Designing a minibinder against a methylated-DNA--protein-cysteine methyltransferase

The target is the constitutive methylated-DNA--protein-cysteine methyltransferase from Eubacteriales.

Target sequence: MSGYDLVTDSPTKRIYEAVKRIPKGHVATYGKIAEMAGDHRMARAVGNALHKNPDPEHIPCFRVVNAKGELAGAFAFGGEDVQAELLRADGVEVINGRVDLEKYGICVCGNLGKNSGRY

Starting binder sequence: SEAERLAKIVEKEDPSLSEKAQIFVKAVKSRDVTEAERMVEELSIAIEKKYPGMQGARMVILLFKKILEALKQ

Computed backbone of the complex, before any changes:
């Protein structure tokens, strides 16, 4: 039983729930996940929570990229190549370690596929 | 193929996993779902034991599982 279920008000739990909402074929920025978790200023906390992800099978942290669409290379086994392969298996194009946020950024009500500046 | 690319990444990072990774590749190429599933389980156990809590290693395990699920379709 995960200890995260015992901390119902945890920012970490809200972050994981937000990441679960990223559908296959899409990505979200750290800032967008922070916003979904209740505080858009917590993007660094999102990175820390994803580093500690207890259940990568159901919390698709590989779908999270930075504000430029760049992959998180340093903590990946085999570098960013594995994250890129996971994204490609989703149908997301990865070019030079980067994902096109206009094409693959998640939809929030009324902004699907458009550059809103709120990725 | 995805399986071959993943095996290459794994072999480069940890040559001790090469044999299991190549058995997985062979199983995928022959569409042997039972053998592929067995190898994903063995690889998952070996990787988690050797790299506990390492998110990169967990992403590798996830990618093996995704390839297996695609094979089952």
């Amino acid at each position: 039983m995960s200890g995260y279920d015992l901390v119902t008000d945890s920012p970490t739990k809200r972050i994981y729930e937000a990441v679960k909402r990223i559908p296959k074929g899409h990505v979200a920025t750290y800032g967008k996940i922070a916003e979904m978790a209740g505080d858009h200023r917590m993007a660094r906390a999102v990175g820390n929570a994803l580093h500690k992800n207890p259940d990568p099978e159901h919390i698709p942290c590989f779908r999270v990229v930075n504000a430029k669409g760049e992959l998180a290379g340093a903590f990946a086994f085999g570098g960013e190549d594995v994250q890129a392969e996971l994204l490609r298996a989703d149908g997301v194009e990865v070019i030079n370690g980067r994902v096109d946020l206009e094409k693959y950024g998640i939809c929030v009500c009324g902004n699907l596929g458009k550059n809103s500046g709120r990725y | 193929s995805e399986a071959e690319r993943l095996a290459k990444i794994v072999e480069k990072e940890d040559p001790s996993l090469s044999e299991k990774a190549q058995i997985f590749v062979k199983a995928v190429k022959s569409r042997d779902v039972t053998e592929a599933e067995r190898m994903v389980e063995e690889l998952s156990i070996a990787i988690e034991k050797k790299y506990p809590g390492m998110q990169g290693a967990r992403m590798v395990i996830l990618l093996f599982k995704k390839i297996l699920e695609a094979l089952k379709q």

All structures and effects on binding described here are computed predictions, not laboratory measurements.

Round 1. What do I9R, Q55W and K66F do to the starting binder? Prediction: the combination is about neutral, so the starting design remains the current lead. On helix 1, R9 adds salt bridges to target D81 and E85. On helix 4, W55 gives up glutamine's hydrogen bonds to the backbone of target H51 and N53 and lies against target L50, H51, C61, A72 and F75. F66 keeps target L86, trades F62 for A89 and removes a positive charge near target R63. Gains and losses may cancel.

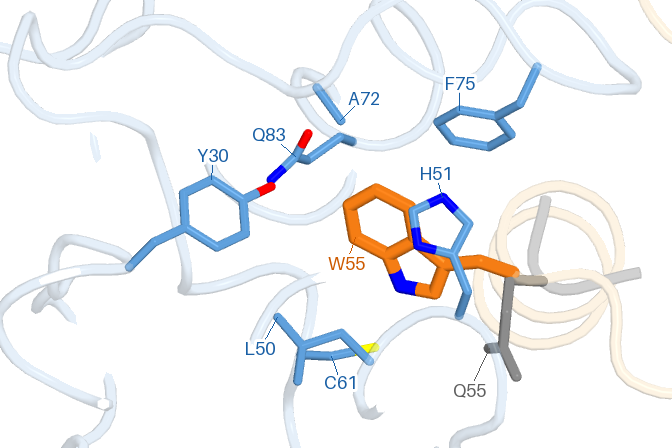
Q55W beside target L50, H51, C61 and F75, with the old side chain in gray, the new one in orange and target residues in blue. These views use one predicted model apiece and draw its polar contacts as dashes; the discussion ignores those that don't recur across predictions.

Round 2. How does Q55I fare on its own? Prediction: binding is greatly improved, and this design becomes the current lead. Isoleucine cannot make glutamine's hydrogen bonds, but it still touches target H51, N53 and F75 and adds P56 and C61. Binder R58 and M59 also gain contact with target P54 and P56, respectively. A compact nonpolar side chain seems to suit this largely hydrophobic patch better than an amide does.

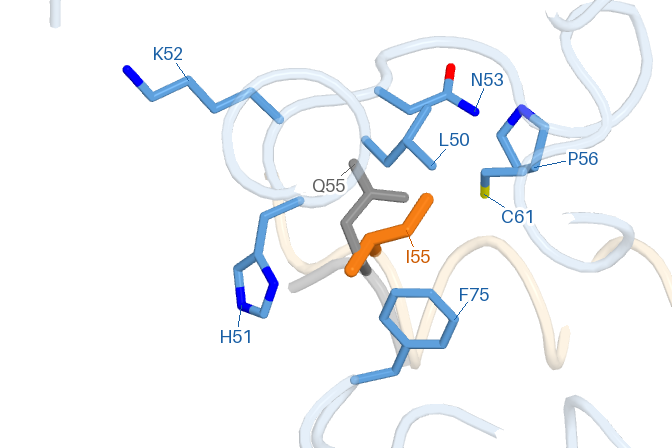
Q55I among target H51, N53, P56, C61 and F75.

Round 3. What follows from R5A in helix 1, L17A in helix 2 and Y51H in a binder loop? Prediction: the set is deleterious. A5 loses the salt bridge to target E85, and A17 loses a marginal contact with target F77. H51 of the binder still rests on F77, as the tyrosine did, while binder I55 slips off target F75. The missing salt bridge is a plausible cost, but the three changes cannot be separated.

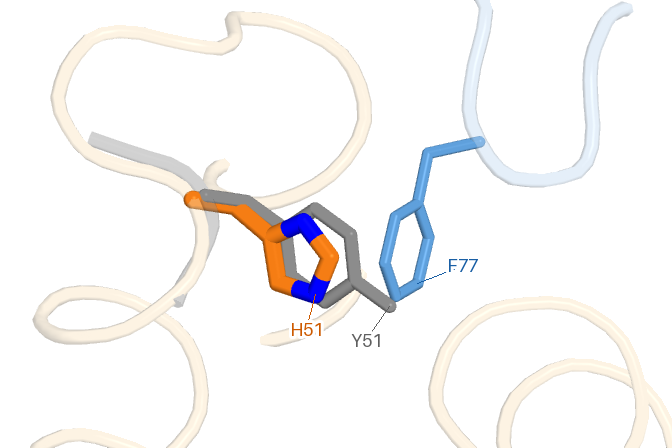
Binder change Y51H next to target F77.

Round 4. What is the effect of R58Y in helix 4? Prediction: binding is sharply reduced. Arginine hydrogen-bonds to the backbone of target N53 and lies along P54 and P56, whereas tyrosine retains only P56. Binder M59 and L62 both lose target P56, and M59 also loses F75. A rigid ring probably fits poorly against this target loop and unsettles its neighbors on the helix.

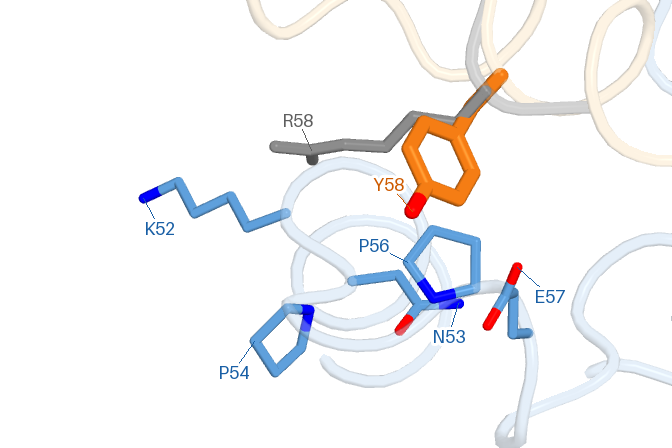
R58Y beside target N53, P54 and P56.

Round 5. How do G56S, V60A and L62I act together in helix 4? Prediction: the variant comes out behind the current lead. S56 replaces glycine's backbone hydrogen bond to target F75 with a bond to the backbone of A76. The smaller A60 still touches target F77 and V82. I62 keeps target P56 and E57 but no longer reaches F62 or L86. Thinner hydrophobic packing may be responsible, though no one change can be blamed.

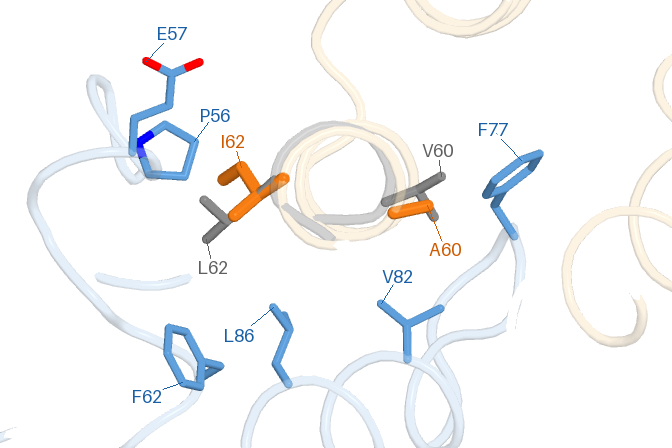
L62I and V60A with target P56, E57, F62, F77, V82 and L86.

Round 6. What does R58F do? Prediction: it is highly damaging. The model cannot place the binder with confidence, so there are no new contacts to interpret. Like tyrosine, phenylalanine puts a ring where arginine's flexible chain runs along target P54 and P56. The two results suggest that aromatic side chains do not suit this position.

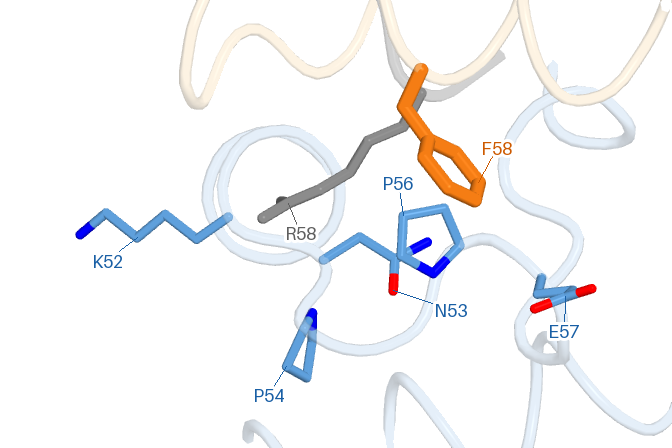
R58F near target N53, P54 and P56.

Round 7. What happens with E2F, I55E and M59Y? Prediction: together they weaken binding greatly. F2, on helix 1, picks up target E85. E55 retains only target H51, losing isoleucine's contacts with N53, P56, C61 and F75. Y59 hydrogen-bonds to the backbone of target C61 and touches F62, but gives up V82 and Q83. A charge in the nonpolar patch at binder position 55 is a likely cost, and the bulkier Y59 may add to it.

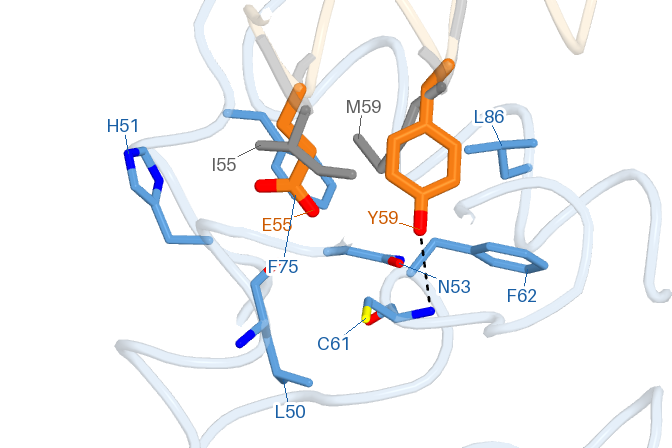
M59Y and I55E with target H51, C61, F62, F75 and L86.

Round 8. Where do I55Q, L62I and K66Q leave the binder? Prediction: it falls far behind, and no reliable complex emerges. I55Q undoes the large predicted gain of round 2, which could explain much of the drop. The other changes alter the leucine against target F62 and L86 and the lysine against L86, but their shares are unknown.

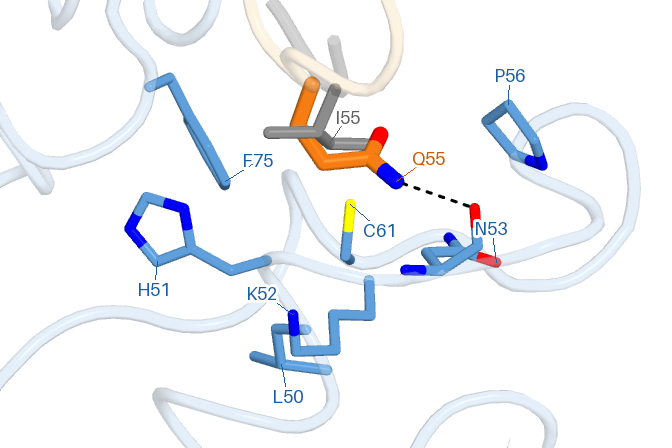
I55Q near target H51, N53, P56, C61 and F75.

Round 9. How does M59R in helix 4 fare? Prediction: it is deleterious. Methionine sits among target P56, F75, V82, Q83 and L86. Arginine keeps F75 and L86 and adds F62, but loses the rest. Binder G56 and R58 also lose their hydrogen bonds to the target backbone. This hydrophobic hollow probably offers little to offset the cost of burying a charge.

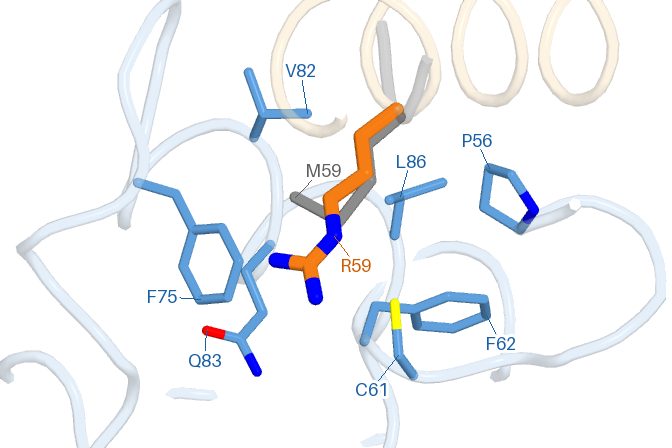
M59R among target P56, F62, F75, V82 and L86.

Round 10. What comes of E13Q in helix 1? Prediction: binding is reduced. Glutamine touches target F77 and G78 and hydrogen-bonds to the G78 backbone, just as glutamate does, so the local contacts do not explain the result. Elsewhere, binder I9 shifts from target D81 and V82 toward F77 and E80, and binder G56 loses its bond to target F75. A small change in the binder's seating may be involved.

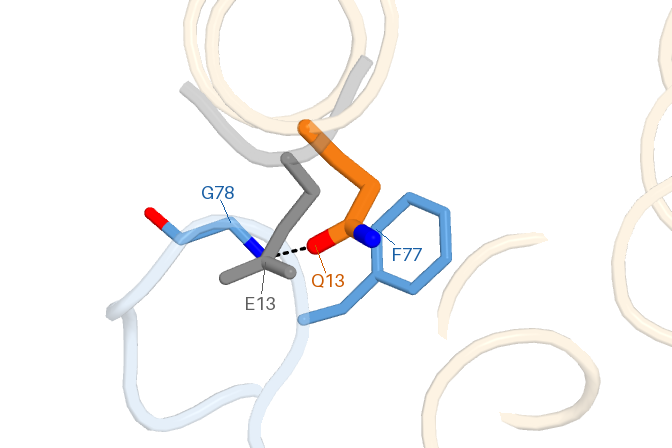
E13Q beside target F77 and G78.

Round 11. What do R5A, Y51F and R58L do as a set? Prediction: they weaken binding. A5 again forfeits the salt bridge to target E85, while F51 stays on target F77. L58 preserves the packing against target P54 and P56 but has neither arginine's charge nor its hydrogen bond to N53. Losing either arginine could matter, and this round cannot tell them apart.

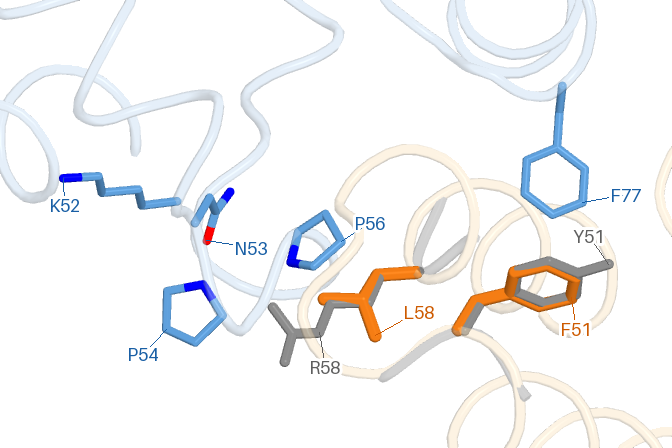
R58L and Y51F with target N53, P54, P56 and F77.

Round 12. What is the effect of L62I alone? Prediction: it comes out behind the current lead. As in round 5, isoleucine holds target P56 and E57 but loses F62 and L86. Binder I55 also loses target H51. The two side chains are equal in size, so shape is the likely cause: leucine branches farther from the backbone and can reach across to the target's hydrophobic residues.

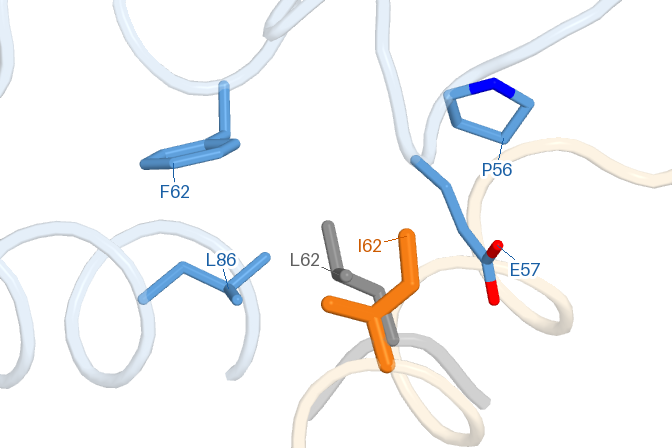
L62I with target P56, E57, F62 and L86.

Round 13. What does M54V do in the loop before helix 4? Prediction: it is tolerated, with essentially no change, and the current lead stays. Methionine and valine both only graze target A76 and F77. This position seems too peripheral for the choice between them to matter.

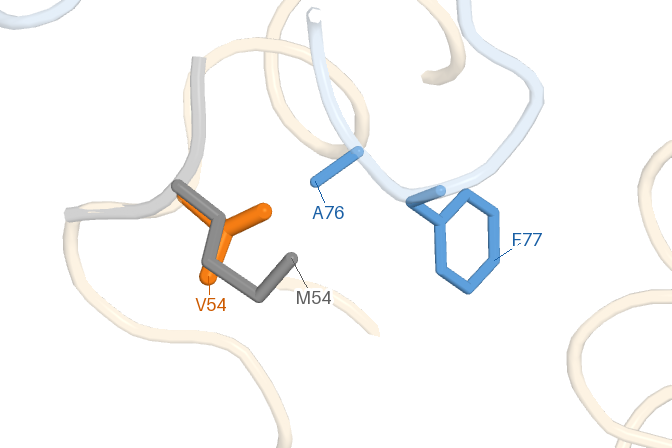
M54V near target A76 and F77.

Round 14. How does R58K compare with the current lead? Prediction: it is beneficial and is carried forward. Lysine keeps the packing on target P54 and P56 without the hydrogen bond to the N53 backbone, so that bond appears dispensable. The contacts do not explain the gain itself. Taken with the tyrosine, phenylalanine and leucine variants, the result suggests a preference for a slender, flexible, positive side chain.

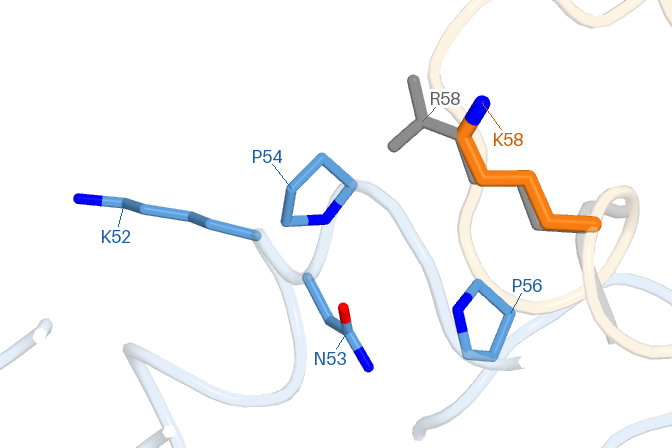
R58K beside target N53, P54 and P56.

Round 15. What follows from L62P? Prediction: it is severely damaging, and the binder's position on the target becomes uncertain. Proline cannot donate a backbone hydrogen bond and probably distorts helix 4, which carries most of the interface. It also lacks leucine's reach toward target F62 and L86.

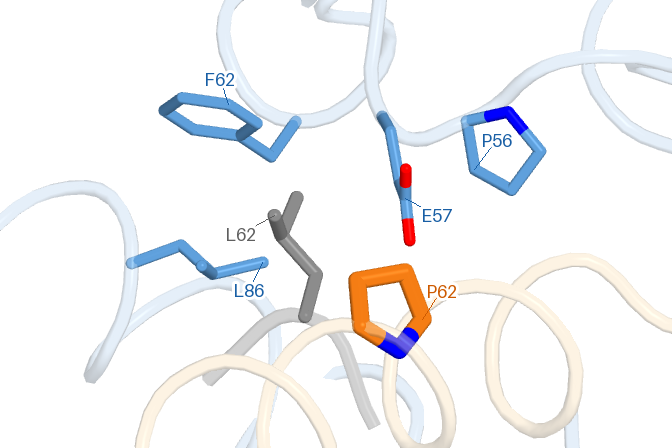
L62P near target P56, E57, F62 and L86.

Round 16. How do E2Y, E13Y and V60F fare together? Prediction: binding is reduced. Y2 removes a negative charge near target E85 and hydrogen-bonds to the backbone of target R88. Y13 stays on target F77 and G78 but trades the hydrogen bond to G78 for one to D81. F60 touches target F77 and V82, as valine does, while binder I9 loses V82. The added rings may crowd the interface, but the contacts identify no clear cause.

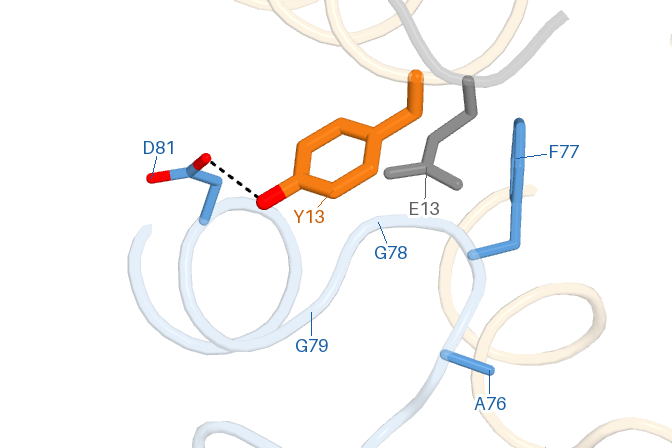
E13Y with target F77, G78 and D81.

Round 17. What happens with E13A, M59L and E69R? Prediction: the combination is advantageous and becomes the current lead. A13 keeps target F77 but lets go of G78, and binder I9 and K12 now touch target E80. L59 stays against target P56, F75, V82 and L86, exchanging Q83 for the nonpolar F62. On helix 4, R69 forms a salt bridge to target E57, where glutamate had no lasting contact. The charge pair and the more hydrophobic packing are both plausible contributors, but none of the changes is tested alone.

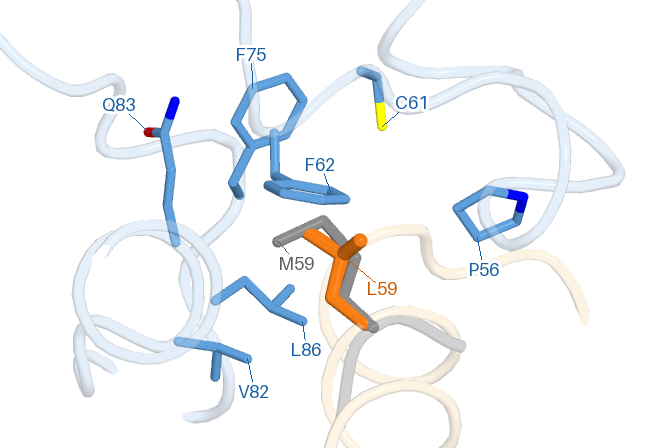
M59L among target P56, F62, F75, V82 and L86.

Round 18. What do A13E, L62R and L63K do? Prediction: they weaken binding drastically, leaving no dependable model of the complex. A13E restores a glutamate that earlier leads carry. The other changes put long, charged side chains in place of L62, which lies against target F62 and L86, and L63, which lies against target E85 and L86. Disrupting this nonpolar face is the likelier cause, although the changes are not isolated.

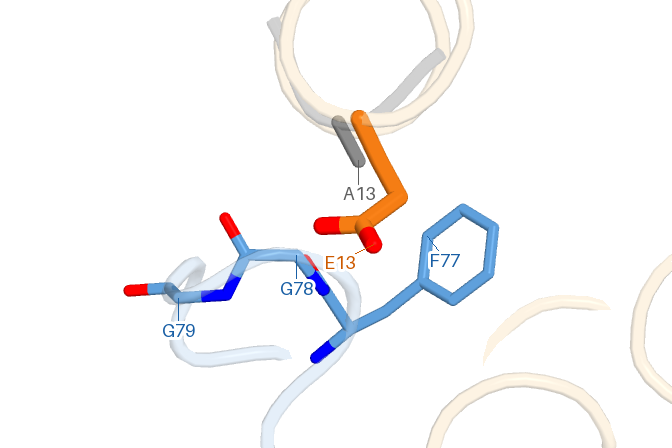
A13E near target F77, G78 and G79, with the variant laid onto the earlier design's pose.

The best design overall comes from round 17 and carries E13A, Q55I, R58K, M59L and E69R. Its interface is modelled with confidence, and it comes out far ahead of the starting binder in the prediction.

Final binder sequence: SEAERLAKIVEKADPSLSEKAQIFVKAVKSRDVTEAERMVEELSIAIEKKYPGMIGAKLVILLFKKILRALKQ

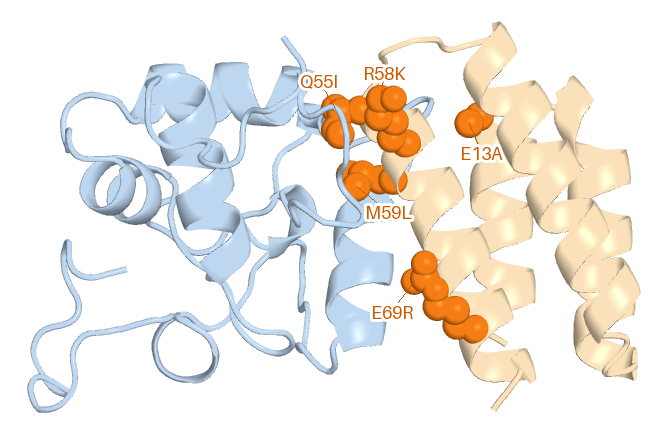
The whole final complex, with the target in pale blue, the binder in pale orange and side chains that differ from the start as orange spheres.

Against this target, the predictions favor an intact helix 4 with an aliphatic face. Binder position 55 does best with isoleucine against target H51, P56, C61 and F75. Position 59 suits leucine or methionine in the hollow lined by target F75, V82 and L86, and position 62 favors leucine, which reaches target F62 and L86. Binder V60 and L63 extend this face, while A13, Y51, M54 and A57 gather around target F77, though their individual importance is less certain.

At the edges, the predictions favor positive side chains. Lysine at binder position 58, against target P56, has direct support. Binder R5 and R69 pair with target E85 and E57, respectively, but their value rests only on combined changes.

The predictions argue against aromatic rings at binder position 58, arginine at 59, and isoleucine or proline at 62. They also disfavor glutamine at 55 and, less directly, charges at 55, 62 and 63. Across the center of the site, well-fitted nonpolar side chains appear to count for more than added bulk or extra hydrogen bonds.